Q: The target is a WYL domain-containing protein from Alphaproteobacteria: MYRPSDFLLASRRTDEGAVQIAYYQLEGTAVIIDIRHSLPWCWRDGQWTKAPDLLDVCAATGTELARADFFRRFPRAALQISTLPLSD

The starting binder is a nanobody, numbered sequentially along its chain: QVQLQESGGGLVQAGGSLRLSCAASGSNFKIFIMGWYRQAPGKEREQVAGITGGGLTDYADSVKGRFTISRDNDTVYLQMNSLKPEDTAVYYCAAKIYSPSGPSSVRDYWGQGTQVTVSS

The two are predicted to dock like this:
């Protein structure tokens, strides 16, 4: 079924930047937002954990990073993004 | 509460240039993705270009090297160079936006469209 929310970009490739992910630093902690599912994940103790309450916080006060900056600052967290159920 | 306003469409000769703009307005919102779609008569709407809040860009193969998307705060621009008759379409601004005062989800917003006509 066609989904209008499948807006852009041709970058469905995870290795070049999944444009459906917003990358954040929140008080020194890596956070990503699965934009399609409106679901933040927080990196804590070597694991990604769902963090739905962080959507408001990231939108209001979070520092959004370019993908390259996020991967540089949080390389271990970035390597584990592929384990998450972010794609349809 | 959040509105997208497009401008910059019009008639241009093949080989010419146009610059489209799309401004988001409202209060208390965060834009995660902005971009442009287009739809020519009798064809399906297609993605043209997009840009994230972190500055990542991507383009449809048919416009690479000719079109450039950029973003300044809540305004996105599409610089269209070396225009061809095949680029004739209605161009739509689109964005994925979150508003803390609204539903607790990121939602899609669409502009009303602006006509671009490239004559040969």
């Amino acid at each position: 079924m066609y989904r209008p929310s499948d807006f852009l970009l041709a970058s469905r490739r995870t290795d070049e930047g999944a444009v459906q992910i917003a990358y954040y630093q929140l008080e020194g902690t890596a956070v990503i937002i699965d934009i399609r599912h409106s679901l933040p994940w927080c990196w804590r103790d070597g694991q990604w954990t769902k963090a739905p309450d962080l959507l408001d916080v990231c939108a209001a006060t979070g520092t959004e990073l370019a993908r390259a900056d996020f991967f540089r600052r949080f390389p271990r967290a970035a390597l584990q993004i592929s384990t998450l159920p972010l794609s349809d | 509460q959040v509105q997208l306003q497009e401008s910059g469409g019009g008639l241009v000769q093949a080989g010419g240039s146009l610059r489209l703009s799309c401004a988001a307005s409202g209060s208390n919102f965060k834009i995660f993705i902005m971009g442009w779609y287009r739809q020519a008569p009798g064809k399906e709407r297609e993605q043209v270009a997009g840009i994230t809040g972190g500055g990542l860009t991507d383009y449809a193969d048919s416009v690479k090297g000719r079109f450039t998307i950029s973003r300044d705060n809540d305004t996105v621009y599409l610089q269209m160079n070396s225009l061809k008759p095949e680029d004739t379409a209605v161009y739509y601004c689109a964005a994925k936006i979150y508003s803390p005062s609204g539903p607790s989800s990121v939602r899609d917003y669409w502009g009303q469209g602006t006509q671009v006509t490239v004559s040969s």

A: Every structure and outcome here is a computed prediction, with no laboratory measurement behind it.

Q: In the binder, Phe32 lies against target Ala22, Tyr24, Ile33 and Ile35, Asp58 against Leu9, and Lys96 against Phe7 and Ile35. In what direction, if any, would Phe32 to Val, Asp58 to Asn, Lys96 to Glu and Ile97 to Ala move binding?

A: Steeply downward, by prediction. No reliable complex emerges, perhaps because valine underfills the hydrophobic patch, though the mutations' effects cannot be separated.

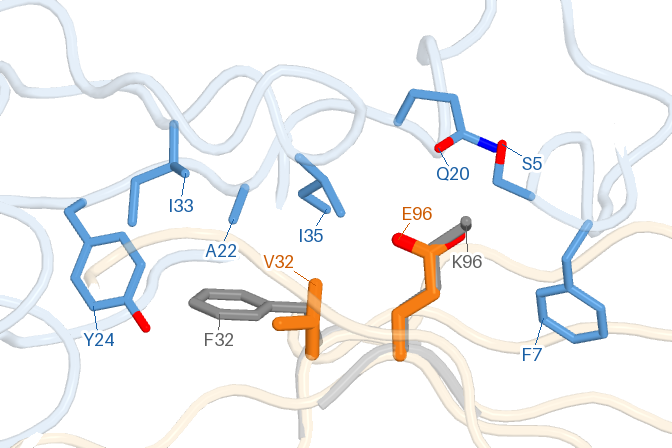
Lys96 to Glu and Phe32 to Val overlay the baseline pose near target Phe7 and Tyr24, with old side chains gray, new ones orange and target residues blue. In every panel, a dashed line is a polar contact in that particular model; the description keeps to bonds found in a majority of the models.

Q: Gly54's backbone hydrogen-bonds to target Glu64, Ser105 grazes Ser38, and Val106 contacts Ile35 and Ser38. Before I order Gly54 to Ser, Tyr59 to His, Ser105 to Gln and Val106 to Ile, do they hurt binding?

A: No, they are predicted to help, and this mutant becomes the baseline. Ser54 meets target Tyr23 and Ala66, while Ile106 keeps valine's contacts and adds Leu55, which Gln105 also grazes. Fuller packing may explain the gain.

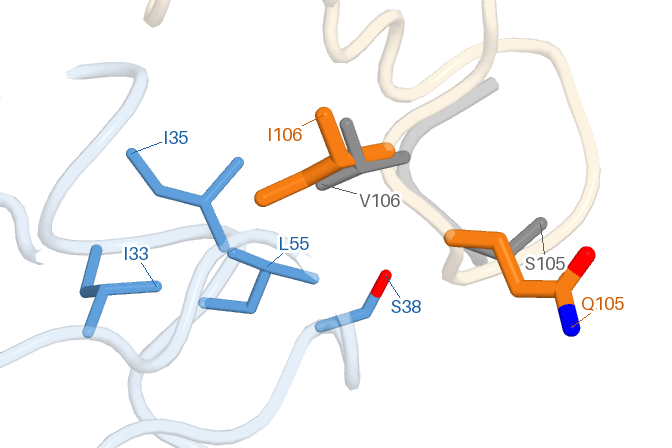
Val106 to Ile and Ser105 to Gln appear beside target Ile35, Ser38 and Leu55.

Q: Binder Ile33 touches target Phe7, Gln20 and Ile35. Would you expect Ile33 to Glu, Asp58 to Ser, Ile106 to Leu and Asp108 to Ala to loosen the hold?

A: Yes, the predicted hold loosens greatly, with no dependable placement. Burying glutamate among hydrophobic residues is one plausible cost.

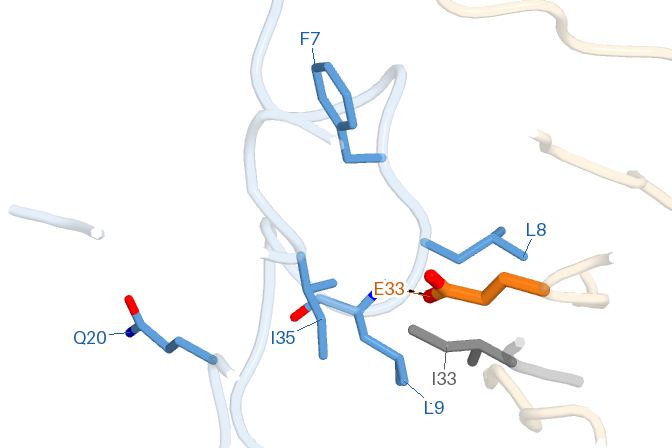
Ile33 to Glu appears beside target Phe7, Gln20 and Ile35.

Q: Ile106 nestles against target Ile35, Ser38 and Leu55, while Asp108 skims Pro4, Ser5 and Phe7. With Ile106 to Leu and Asp108 to His, is binding stronger or weaker?

A: Much weaker in the prediction, which finds no convincing complex. Leucine's different branching may fit poorly, though histidine could also be responsible.

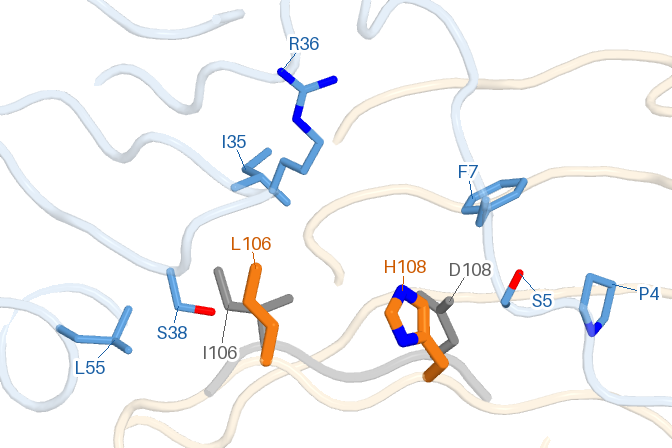
Ile106 to Leu and Asp108 to His overlay the baseline pose near target Phe7 and Ser38.

Q: Lys96 rests on target Phe7 and Ile35, and Gln105 brushes Ser38 and Leu55. How do Lys96 to Leu and Gln105 to Thr change affinity?

A: They probably lower it sharply, and the modelled placement becomes uncertain. Leucine may lack the reach of lysine's long chain.

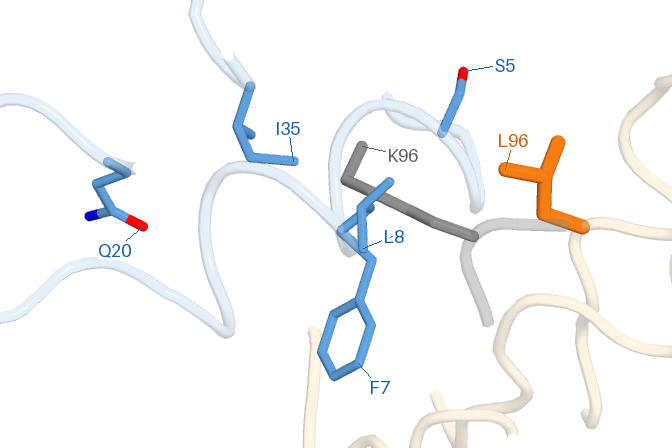
Lys96 to Leu appears beside target Phe7 and Ile35.

Q: Gly35 grazes target Phe7, and Tyr98 contacts Leu55, Asp56 and Ala59. If the binder carried Gly35 to Gln and Tyr98 to Trp, would binding get stronger?

A: Yes, predicted binding strengthens, making this the baseline. Trp98 preserves tyrosine's hydrogen bond to target Asp56 and also reaches Ala60, while Gln35 has no lasting contact. The binder shifts, so Phe32 gains target Ala59, Asp58 gains Leu8, and Ser104 hydrogen-bonds to Asp56. Tyr37 and Ala94 leave target Phe7, and Gln47 loses a hydrogen bond to Leu9. The larger ring and new contacts plausibly outweigh those losses.

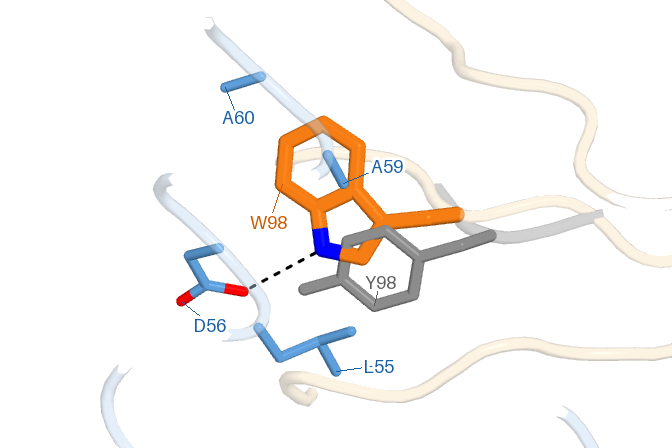
Tyr98 to Trp appears beside target Leu55, Asp56, Ala59 and Ala60.

Q: Phe32 covers the patch around target Tyr24, Ser54 meets Glu64 and Ala66, and Trp98 lies along the Asp56 helix. Which way would Phe32 to Thr, Thr52 to Ile, Ser54 to Leu and Trp98 to Arg move binding?

A: Far downward, with no trustworthy complex predicted. Removing both aromatic side chains likely sacrifices considerable packing.

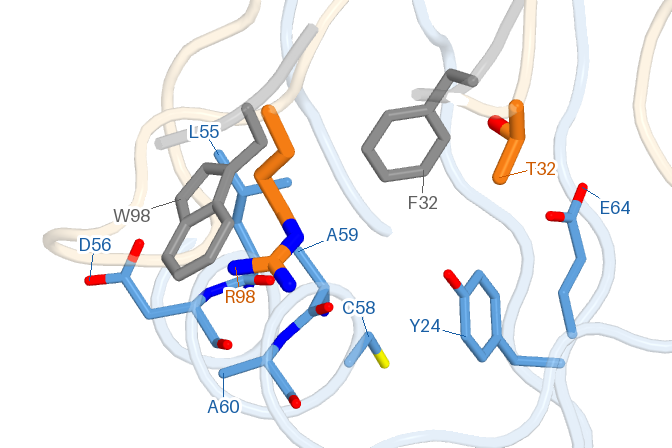
Trp98 to Arg and Phe32 to Thr overlay the baseline pose near target Tyr24 and Asp56.

Q: Lys30 forms a salt bridge with target Glu64, and Leu56 skims Leu8. Do Lys30 to Ile, Ser54 to Arg, Leu56 to Met and Ile106 to Leu hurt binding?

A: Yes, predicted binding suffers badly, leaving no clear placement. The lost charge pair or crowding by arginine could contribute.

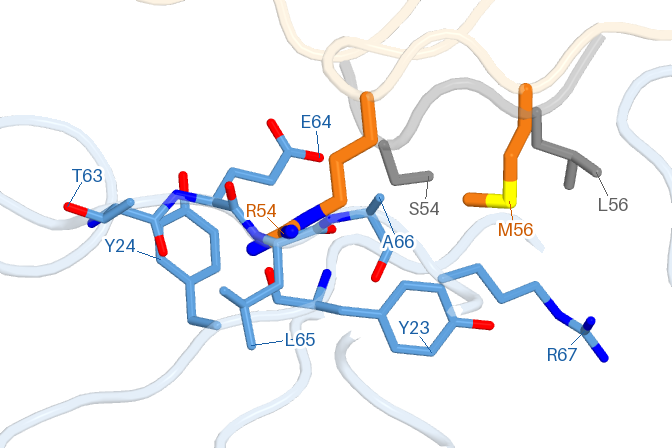
Ser54 to Arg and Leu56 to Met overlay the baseline pose near target Glu64 and Arg67.

Q: Ser104 and Trp98 hydrogen-bond to target Asp56, and Ile106 touches Leu55. Would Ser54 to Gly, Trp98 to Tyr, Ser104 to Pro and Ile106 to Gly loosen the hold?

A: Yes, the modelled hold loosens drastically, without a settled arrangement. Proline cannot donate serine's hydrogen bond, and Gly106 probably leaves a cavity.

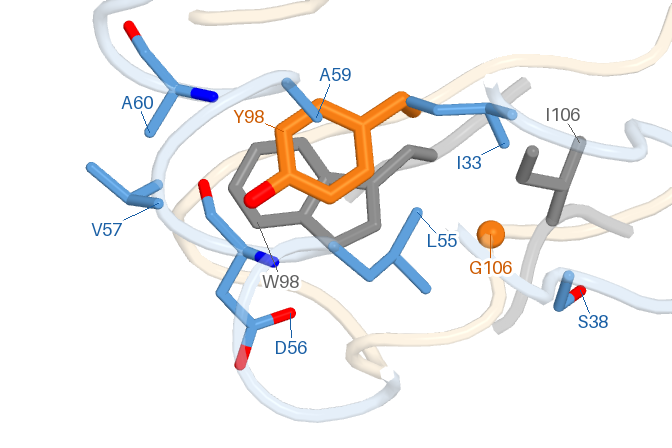
Trp98 to Tyr and Ile106 to Gly overlay the baseline pose near target Leu55 and Asp56.

Q: Ile51 has no regular partner, while Ile106 sits among target Ile35, Ser38 and Leu55. Pick the word for the Ile51 to Val and Ile106 to Phe mutant: stronger or weaker?

A: Weaker, by a wide predicted margin, with no credible complex. The phenyl ring may be too bulky for that niche.

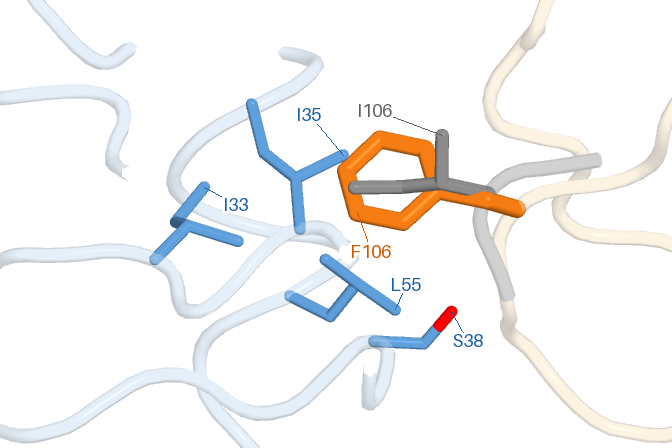
Ile106 to Phe appears beside target Ile35, Ser38 and Leu55.

Q: Binder Phe32 and Ile33 share target Ile35, Asp58 touches Leu8, and Trp98 covers Ala60. How do Phe32 to Ile, Ile33 to Leu, Asp58 to Met and Trp98 to Asn change affinity?

A: Expected affinity falls greatly, and the placement is unreliable. Again, smaller side chains probably cannot replace two broad aromatic surfaces.

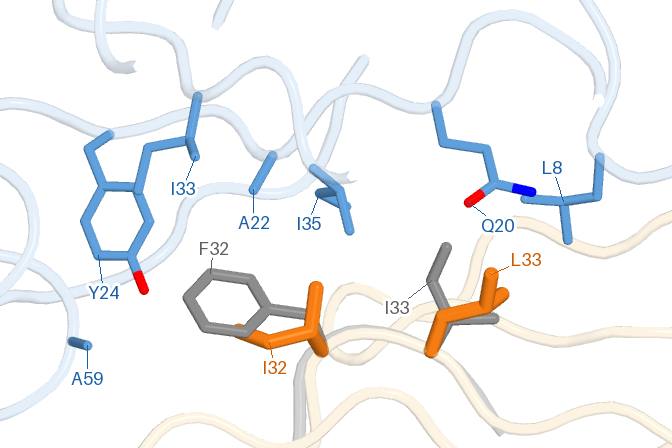
Phe32 to Ile and Ile33 to Leu overlay the baseline pose near target Tyr24 and Ile35.

Q: Neither Ile51 nor His59 consistently touches the target. With Ile51 to Leu and His59 to Leu, would binding get stronger?

A: Yes, it is predicted to strengthen, and both join the baseline. Leu51 brushes target Leu8, and Leu59's backbone hydrogen-bonds to Arg12. That bond needs no particular side chain, so the benefit may come indirectly from how this binder segment sits.

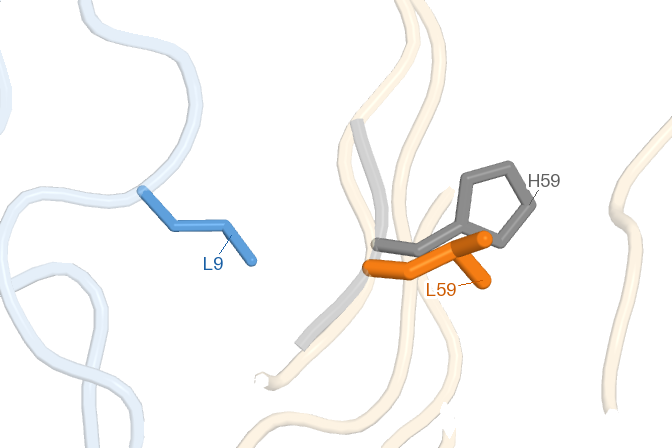
His59 to Leu appears beside target Leu9.

Q: Lys30 touches target Ala59 and pairs with Glu64, which Gly53 grazes. In what direction would Lys30 to Phe and Gly53 to Leu move binding?

A: Sharply downward, with no definite complex predicted. Phenylalanine cannot form the salt bridge, and leucine may crowd the target's loop.

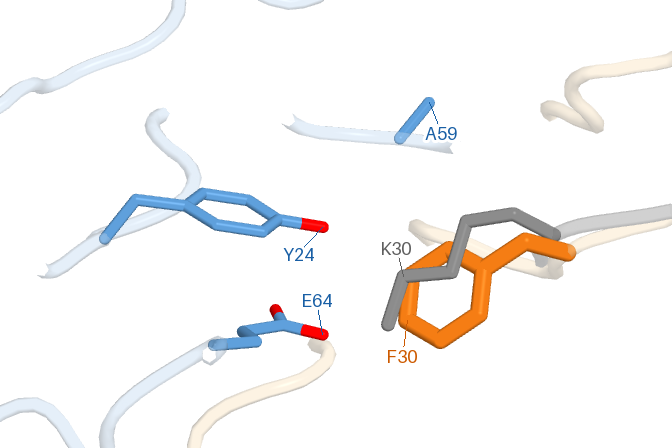
Lys30 to Phe overlays the baseline pose near target Ala59 and Glu64.

Q: Ser54 contacts target Tyr23, Glu64, Ala66 and Arg67, and Leu56 leans on Arg67. Before I order Gln35 to Glu, Thr52 to Ser, Ser54 to Asp and Leu56 to Gln, do they hurt binding?

A: Yes, computed binding suffers severely, and no placement is convincing. Aspartate may be repelled by target Glu64.

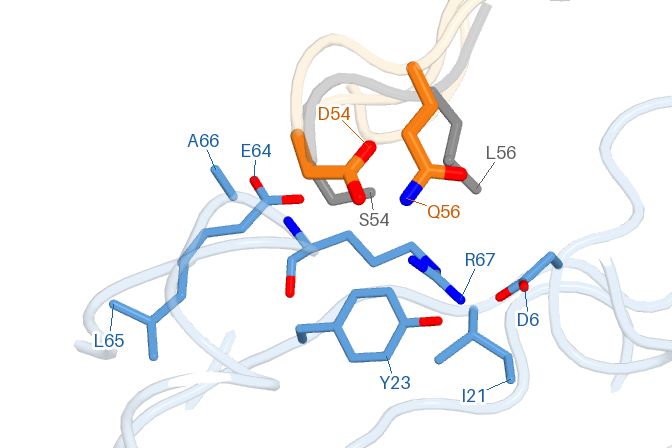
Ser54 to Asp and Leu56 to Gln overlay the baseline pose near target Glu64 and Arg67.

Q: Leu56 meets target Arg67, Thr57 skims Leu8, and Ser104 bonds to Asp56. Would you expect Leu56 to Thr, Thr57 to Ile, Ser104 to Gln and Gln105 to Arg to loosen the hold?

A: Yes, the predicted hold loosens greatly. Arg105 gains a salt bridge to target Asp56, but the binder shifts, the other three mutated residues disengage, and Asp58 loses its packing against target Leu8 and Leu9. One charge pair apparently cannot compensate.

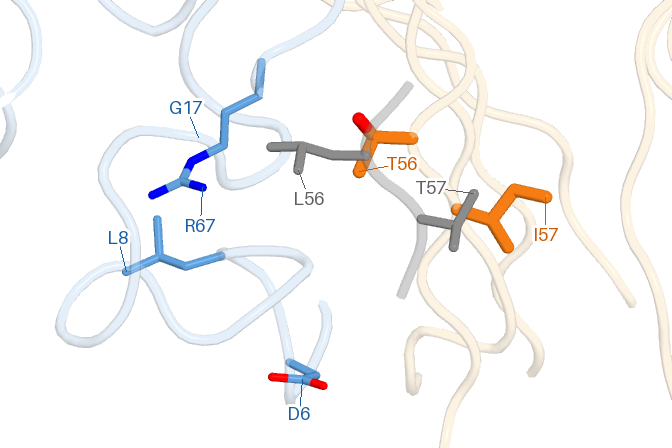
Leu56 to Thr and Thr57 to Ile appear with target Leu8 and Arg67.

Q: Gly50 and Leu51 brush target Leu8, while Asp58 contacts Leu8 and Leu9 and pairs with Arg12. With Gly50 to Arg, Leu51 to Trp, Asp58 to Gly and Ile106 to Val, is binding stronger or weaker?

A: Far weaker as modelled, with no dependable complex. The starting design accommodates Val106, so added bulk or the missing salt bridge seems the likelier cause.

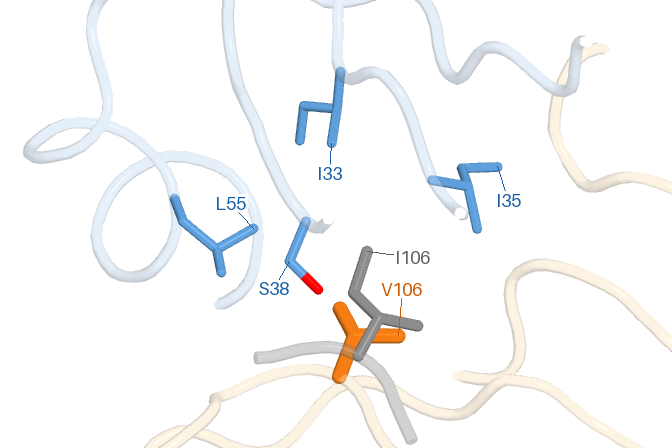
Ile106 to Val overlays the baseline pose near target Ile35 and Leu55.

Q: Phe32 rests against target Tyr24 and its neighbours, and Trp98 against the Asp56 helix. How do Phe32 to Tyr, Leu51 to Ile, Leu56 to Met and Trp98 to Arg change affinity?

A: Predicted affinity drops steeply, leaving the arrangement unresolved. Tyrosine's hydroxyl may suit the hydrophobic patch poorly, and arginine may not reproduce tryptophan's packing.

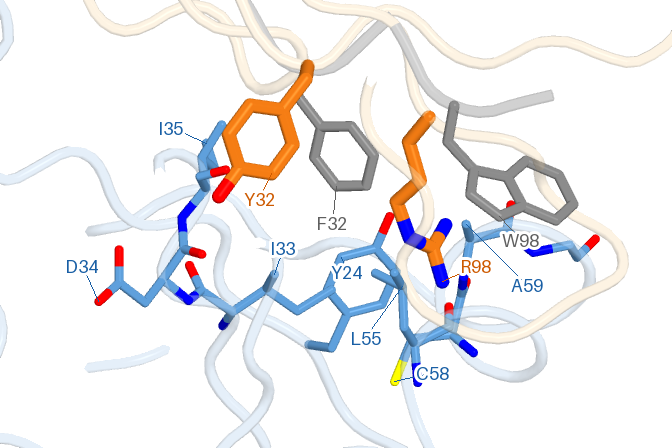
Phe32 to Tyr and Trp98 to Arg overlay the baseline pose near target Tyr24 and Ala59.

Q: Which design comes out best?

A: The one carrying Gln35, Leu51, Ser54, Leu59, Trp98, Gln105 and Ile106, which has a confidently modelled interface and is predicted to bind far better than the start: QVQLQESGGGLVQAGGSLRLSCAASGSNFKIFIMQWYRQAPGKEREQVAGLTGSGLTDLADSVKGRFTISRDNDTVYLQMNSLKPEDTAVYYCAAKIWSPSGPSQIRDYWGQGTQVTVSS

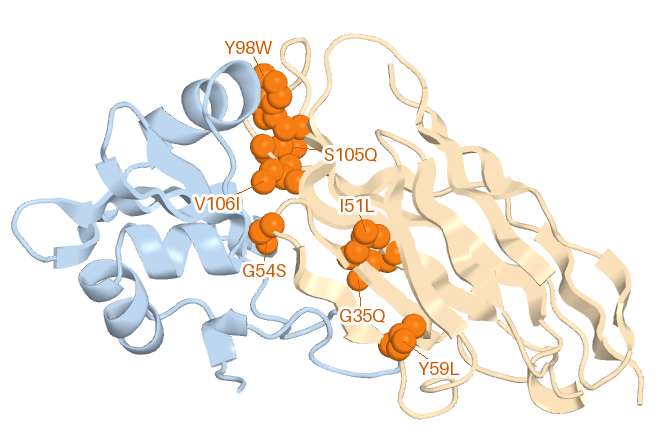
The whole final complex shows the target in pale blue, the binder in pale orange and side chains differing from the start as orange spheres.

Q: What does this target want from a binder?

A: The predictions favor a closely fitted hydrophobic centre: Phe32 on the strands bearing target Tyr24 and Ile33, Trp98 along the Asp56 helix, and binder Ile33, Ile106 and the long chain of Lys96 around target Ile35. Polar contacts surround it. Lys30 pairs with target Glu64, Asp58 and Asp61 with Arg12, and Ser104 with Asp56. Small Ser54 makes backbone hydrogen bonds to target Glu64 and Arg67, as Leu59 does to Arg12.

They disfavor losing either aromatic side chain, reshaping Ile106, breaking the salt bridges, or placing acids at binder positions 33, 54 or 96. Because every mutant combines several mutations, each single-position preference remains an inference.